Mutations in an antibody Fv against a Desulfotruncus heavy-metal-associated domain-containing protein

The target is a heavy-metal-associated domain-containing protein from Desulfotruncus.

Target sequence: MAIITLEIPRKKTGEEVVKKLLSKPGIEQVDIIGDKVKIRYDPFSILPFSIERWVRETKVFPFYFG

Starting Fv, with heavy and light chains each numbered sequentially: VH: QVQLVQSGAEVKKPGSSVKVSCKASGGPLFVKTFSWVRQAPGQGLEWMGWIDIFDGYANYAQKFQGRVIITADESSNTAYMELNSLKSEDTAVYYCAKPAVEVSGNRYRLNSRALGIWGQGTMVTVSS VL: DIVLTQTPLSLPVSLGDQASISCRSSQSLLHSNGNTYLHWYLQKPGQSPKLLIYKVSNRASGVPDRFSGSGSGTDFTLKISRVEAEDLGVYFCSQGYNGILYTFGAGTKLELK

Here is the predicted structure of the unmutated complex.
Amino acid sequence: MAIITLEIPRKKTGEEVVKKLLSKPGIEQVDIIGDKVKIRYDPFSILPFSIERWVRETKVFPFYFG
Amino acid sequence: QVQLVQSGAEVKKPGSSVKVSCKASGGPLFVKTFSWVRQAPGQGLEWMGWIDIFDGYANYAQKFQGRVIITADESSNTAYMELNSLKSEDTAVYYCAKPAVEVSGNRYRLNSRALGIWGQGTMVTVSS
Amino acid sequence: DIVLTQTPLSLPVSLGDQASISCRSSQSLLHSNGNTYLHWYLQKPGQSPKLLIYKVSNRASGVPDRFSGSGSGTDFTLKISRVEAEDLGVYFCSQGYNGILYTFGAGTKLELK
Repeated sequence: MAIITLEIPRKKTGEEVVKKLLSKPGIEQVDIIGDKVKIRYDPFSILPFSIERWVRETKVFPFYFG
Repeated sequence: QVQLVQSGAEVKKPGSSVKVSCKASGGPLFVKTFSWVRQAPGQGLEWMGWIDIFDGYANYAQKFQGRVIITADESSNTAYMELNSLKSEDTAVYYCAKPAVEVSGNRYRLNSRALGIWGQGTMVTVSS
Repeated sequence: DIVLTQTPLSLPVSLGDQASISCRSSQSLLHSNGNTYLHWYLQKPGQSPKLLIYKVSNRASGVPDRFSGSGSGTDFTLKISRVEAEDLGVYFCSQGYNGILYTFGAGTKLELK
């Protein structure tokens, strides 16, 4: 498992980010820490770039690696 | 606590279709992934597929490819399973299920997406 | 596809007995990330399945400590140290990496002698 920490976008809450991330295969845990989220994920299922896009963007074409 | 409530029992004729609903309610829904699992009388569990209701993307077990359609309505937190060309062998209880989220303060954990929340089941009887 | 073989298919017990249920996988369930995605469910008569154990040995919330899981690779075991009436039912092992694909064992019925 790997960890990435990202800032919560200025117009979103930590809970909104959690709901978006936890629906994605490969994401196993999200911690809300102040204005950031700490994300535990499987690097063999998903790239950190995809996680960054999901957190920051409102419209994304999802891209999964198996 | 999140609960899954399914539509009522159905009696169907061979060759017809059935559509079962599964609505999540009773708490914040942190995971929008719904799986469908069936159980013929006296038999074991068969996983049919899942859907992510945010993007409508569904995956199906190979056995059910071409006969099952899993759809969703994100605004109502509801998933649907439609099974076509019904046969008597499709007589079963159909469950929806989803991962439970363990929330501990600021932490949201999925227990490796094991299916922690199950609907009450929907009996579908296929008979002439 | 990964096949899970449970033994025994039926396990008659008296209340207070120890019980042991085996699950064998057709291939190793050890993922390259170091996790093993082997889970156990209990289905009591007339009820929906309930998660007992996730990732081999972790008890789900509210599961009594008389339930324990162990194993690695292809061989896994669920143990009940003292069977109670509420433990009767069918036990399923399952595997499901990231929740994308699931398979289940055929089940082991724990029943009174």

All structures and binding effects described here are computed, and none has been tested by experiment.

Variant 1. Heavy N106Y has lower predicted affinity than the starting design, which remains the reference. In CDR-H3, Asn106 lies against target Ile32 and hydrogen-bonds to its backbone, both through its own backbone and through its side chain. Tyr106 cannot be placed reliably, so the cause is uncertain, but a bulky ring may fit poorly where a small amide meets the target strand.

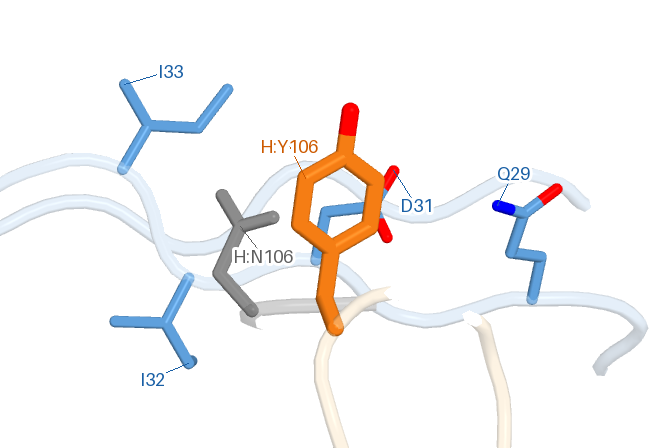
Heavy N106Y beside target Gln29, Asp31, Ile32 and Ile33, with the old side chain in gray, the new one in orange and target residues in blue. Only one of the repeated predictions is pictured each time, with dashes for its possible hydrogen bonds; a bond that most other predictions lack is treated as absent in the text.

Variant 2. With heavy F30Y in CDR-H1, predicted affinity is higher. Phe30 rests against Glu15 and Lys19 of the target helix. Tyr30 keeps these contacts and adds a hydrogen bond to Glu15, so the gain probably comes from offering the carboxylate a hydroxyl without giving up the ring. This variant becomes the reference.

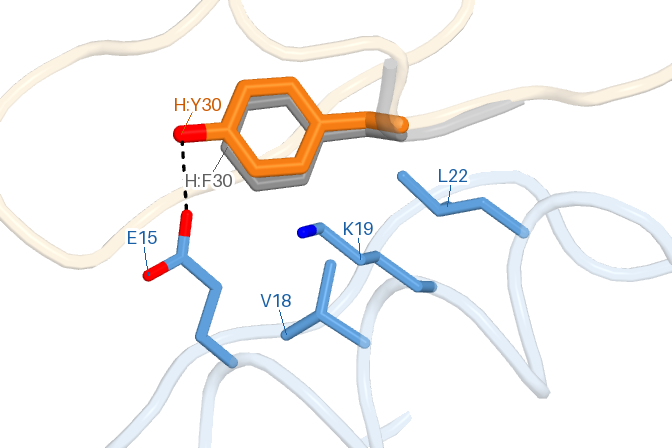
Heavy F30Y with target Glu15, Val18, Lys19 and Leu22.

Variant 3. The predicted effect of heavy K32L, also in CDR-H1, is positive, and the mutation is kept. The backbone hydrogen bond to target Ser23 persists. Elsewhere, heavy Phe54 and Tyr57 gain contacts with target Thr58 and Pro62, respectively, while light Asn33 trades target Phe44 for Met1. Removing a positive charge near target Lys19 may help, although the contacts do not establish this.

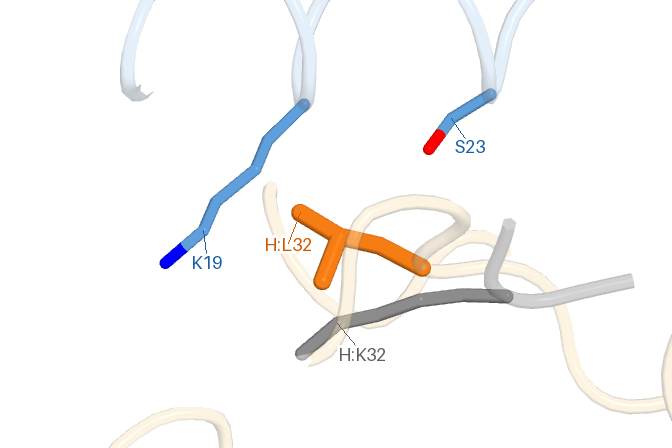
Heavy K32L with target Lys19 and Ser23.

Variant 4. Heavy Y108H/L110H gives much lower predicted affinity and is discarded. In the reference, these CDR-H3 residues pair backbone to backbone with target Val30 and Glu28, and Tyr108 also covers target Val18 and Ile32. Neither histidine has a dependable modeled position. More polar side chains may suit this hydrophobic patch poorly, but the loss cannot be assigned to either mutation alone.

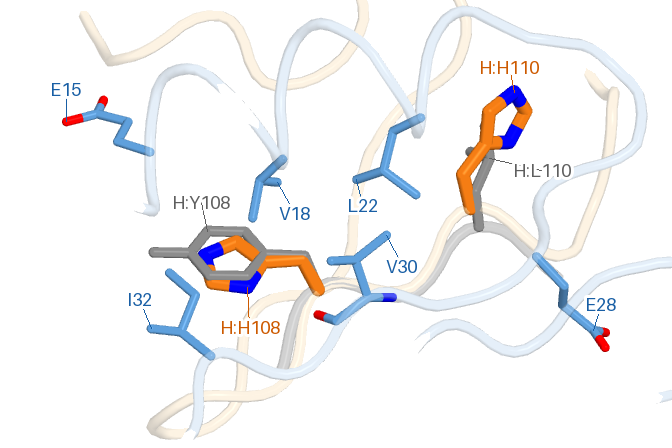
Heavy Y108H/L110H with target Glu15, Val18, Leu22, Glu28, Val30 and Ile32.

Variant 5. For heavy L29D/light N35Q, the predicted effect is positive, and both mutations enter the reference. Heavy Asp29 in CDR-H1 only grazes target Lys19, as Leu29 does. In CDR-L1, light Asn35 makes marginal contact with target Glu28, whereas Gln35 has no persistent partner. Heavy Arg113 gains a contact with target Pro25. These small changes do not clearly explain the result, and neither mutation is tested separately.

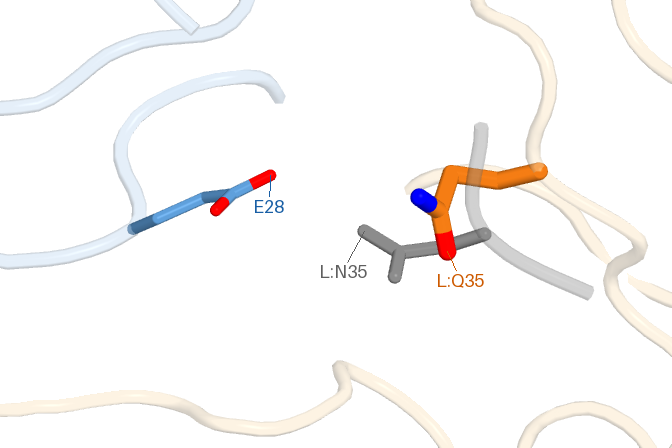
Light N35Q with target Glu28.

Variant 6. Predicted affinity is lower with heavy P28K, so the reference stands. Pro28 in CDR-H1 has no lasting contact with the target, while Lys28 forms a salt bridge with target Glu15. The new contact does not account for the loss. One possibility is that proline's rigidity is worth more to the loop than the added ion pair.

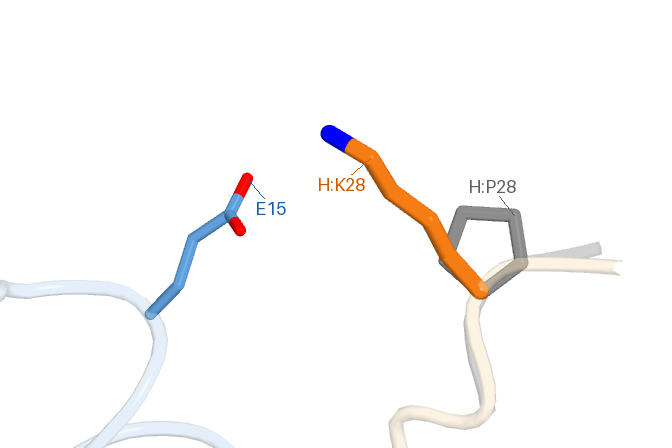
Heavy P28K with target Glu15.

Variant 7. Heavy F54T in CDR-H2 has a positive predicted effect and is carried forward. Phe54 leans against target Lys20. Thr54 retains that contact and hydrogen-bonds to both Lys20 and Lys24 of the target, although light Ser32 loses touch with target Phe44. A small hydroxyl-bearing side chain appears to suit these amino groups better than a phenyl ring.

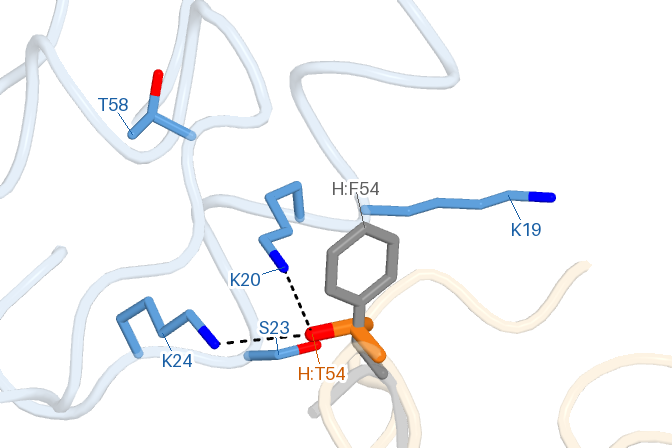
Heavy F54T with target Lys19, Lys20, Ser23, Lys24 and Thr58.

Variant 8. Heavy Y108S has a strongly negative predicted effect and is not kept. Ser108 hydrogen-bonds to target Gln29, giving up the tyrosine's contacts with target Val18 and Ile32 and its backbone pairing with Val30. Heavy Arg109 takes over that pairing and meets target Val18 and Leu22, while heavy Tyr30 loses target Glu15 and Lys19. Without the ring, CDR-H3 seems to slip along the strand and disturb CDR-H1.

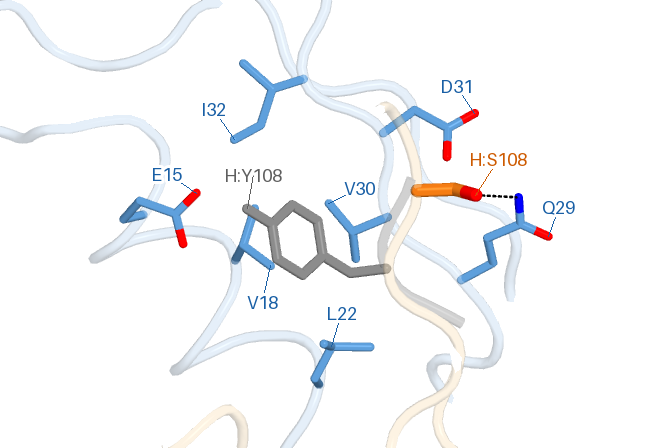
Heavy Y108S with target Glu15, Val18, Leu22, Gln29, Val30, Asp31 and Ile32.

Variant 9. With heavy L32F, predicted affinity is much lower, and Leu32 stays. In the current reference, Leu32 touches target Lys19. Phe32 does too and makes a backbone hydrogen bond to target Ser23, while light Asn98 gains a bond to the backbone of target Gly26. However, heavy Thr54 no longer rests against target Lys20, nor heavy Arg113 against Pro25. The larger ring may displace the neighboring loops.

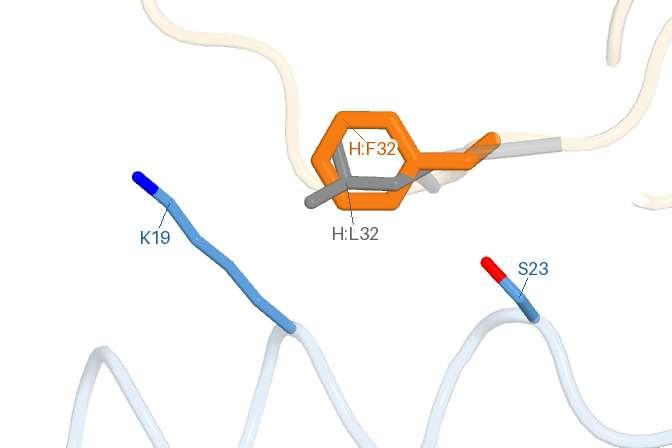
Heavy L32F with target Lys19 and Ser23.

Variant 10. The predicted effect of heavy D52S in CDR-H2 is strongly negative, leaving the reference unchanged. Asp52 forms a salt bridge with target Lys24, whereas Ser52 merely brushes target Ser23. Heavy Thr54 also loses its hydrogen bond to Lys24 and its packing against target Lys20. New hydrogen bonds from light Tyr37 and Asn98 to target Glu28 and Gly26 do not compensate, suggesting that the carboxylate anchors this loop.

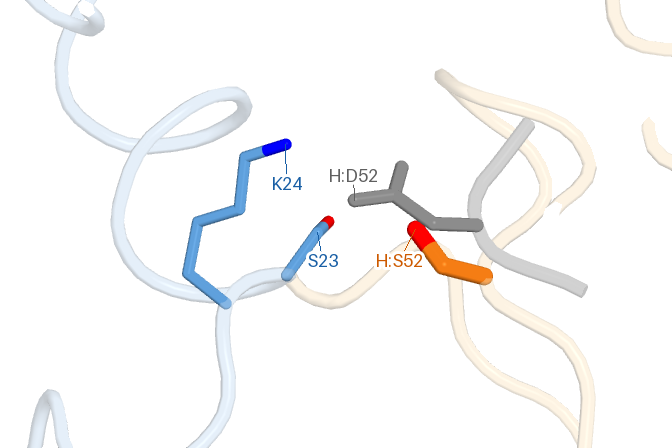
Heavy D52S with target Ser23 and Lys24.

Variant 11. Heavy Y108F leaves predicted affinity about the same, and the reference keeps tyrosine. Phe108 reproduces the contacts with target Val18 and Ile32 and the backbone pairing with Val30. The ring therefore appears to do the work here, with little contribution from the hydroxyl.

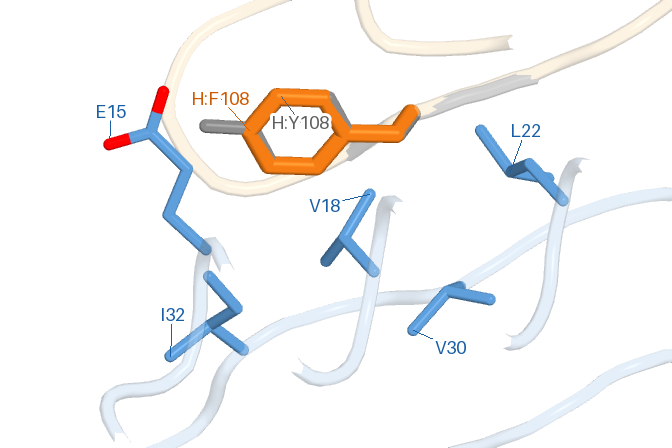
Heavy Y108F with target Glu15, Val18, Leu22, Val30 and Ile32.

Variant 12. For heavy T54A, predicted affinity is lower, so Thr54 remains. Alanine cannot make threonine's hydrogen bonds to target Lys20 and Lys24, and it scarcely reaches Lys20. Heavy Asn106 also loses its packing against target Ile32. This suggests that threonine's advantage depends on its hydroxyl and not simply on its small size.

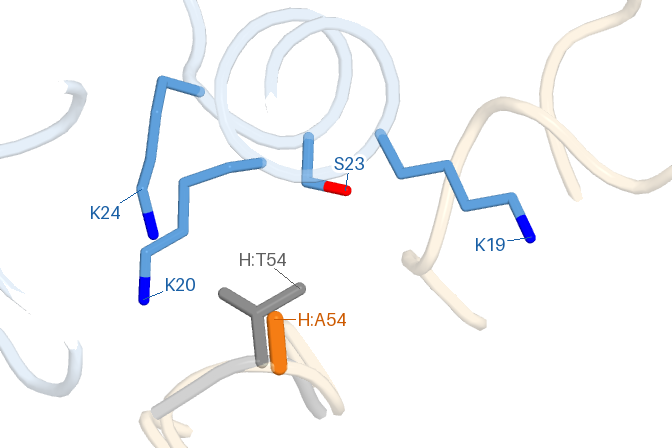
Heavy T54A with target Lys19, Lys20, Ser23 and Lys24.

Variant 13. Heavy D52E has a negative predicted effect and is dropped. Glu52 preserves the salt bridge with target Lys24 and adds packing against target Ser23 and Lys24. Heavy Asp55 gains a salt bridge with target Lys20 and light Ser32 regains target Phe44, but heavy Leu32 loses target Lys19. The contacts offer no clear explanation, though the longer side chain may set the loop at a less favorable distance.

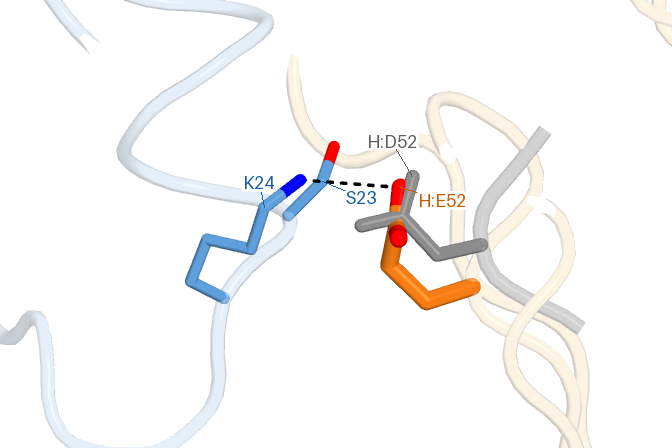
Heavy D52E with target Ser23 and Lys24.

Variant 14. Predicted affinity is much lower with heavy Y30L, and Tyr30 is retained. Leu30 still meets target Lys19 but loses both the packing and the hydrogen bond with target Glu15. Heavy Leu32 and Thr54 lose their packing against target Lys19 and Lys20, respectively, while light Asn98 gains a bond to the target Gly26 backbone. Leucine seems too short to span this stretch of helix as either aromatic residue does.

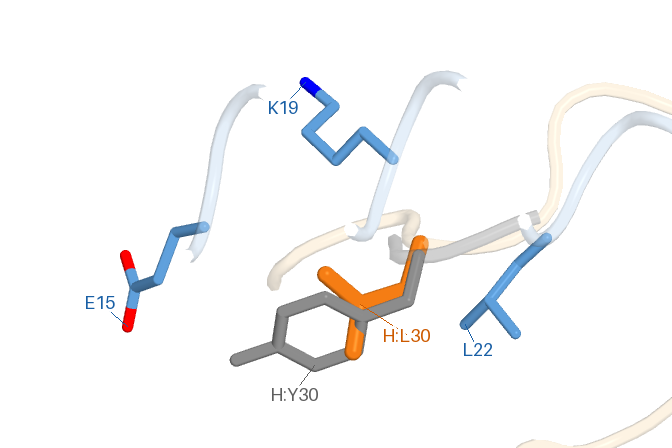
Heavy Y30L with target Glu15, Lys19 and Leu22.

Variant 15. With heavy Y108T, the predicted effect is strongly negative, and the reference holds. The placement of Thr108 is too uncertain to assign contacts. Like serine, threonine probably cannot replace the aromatic surface that tyrosine or phenylalanine presents to target Val18 and Ile32.

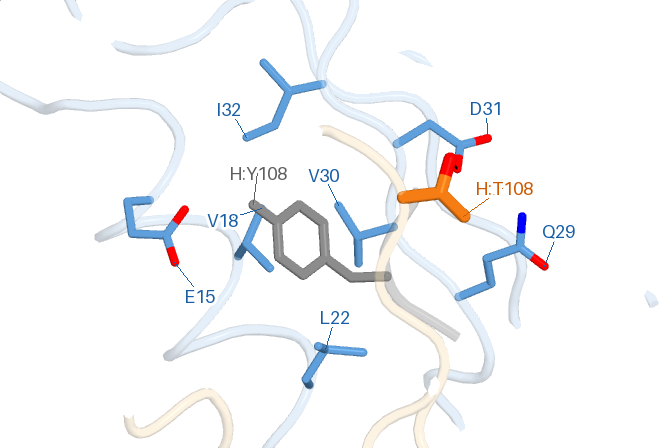
Heavy Y108T with target Glu15, Val18, Leu22, Gln29, Val30, Asp31 and Ile32.

The best design is variant 7, which carries heavy L29D/F30Y/K32L/F54T and light N35Q. Its predicted affinity is much higher than that of the starting design, and its interface is modeled with confidence.

Final sequence: VH: QVQLVQSGAEVKKPGSSVKVSCKASGGPDYVLTFSWVRQAPGQGLEWMGWIDITDGYANYAQKFQGRVIITADESSNTAYMELNSLKSEDTAVYYCAKPAVEVSGNRYRLNSRALGIWGQGTMVTVSS VL: DIVLTQTPLSLPVSLGDQASISCRSSQSLLHSNGQTYLHWYLQKPGQSPKLLIYKVSNRASGVPDRFSGSGSGTDFTLKISRVEAEDLGVYFCSQGYNGILYTFGAGTKLELK

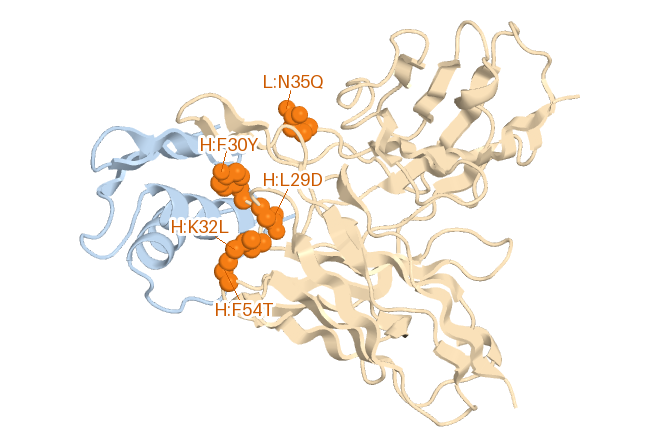
The whole final complex, with the target in pale blue, the binder in pale orange and side chains that differ from the start as orange spheres.

Along the target's Glu28 to Ile32 strand, the predictions favor backbone pairing with heavy residues 106, 108 and 110. Heavy 108 calls for tyrosine or phenylalanine over target Val18 and Ile32, and asparagine is preferred to tyrosine at heavy 106. On the target helix, they favor tyrosine at heavy 30 to span Lys19 and bond with Glu15, and leucine over lysine or phenylalanine at heavy 32. Around target Lys20 and Lys24, they favor aspartate at heavy 52 and the hydroxyl of threonine at heavy 54.

Other modeled contacts are not probed by mutation. They include salt bridges from heavy Asp55 and Arg107 to target Lys24 and Asp31, hydrogen bonds from heavy Arg113 to the backbone of target Leu22, Lys24 and Ile27, and hydrogen bonds from light Asn33 and Tyr97 to target Asp42 and Ser45.

The predictions argue against small polar residues at heavy 108, paired histidines at heavy 108 and 110, leucine at heavy 30, and a neutral serine or longer glutamate at heavy 52. They also disfavor lysine in place of heavy Pro28, even though it adds a salt bridge.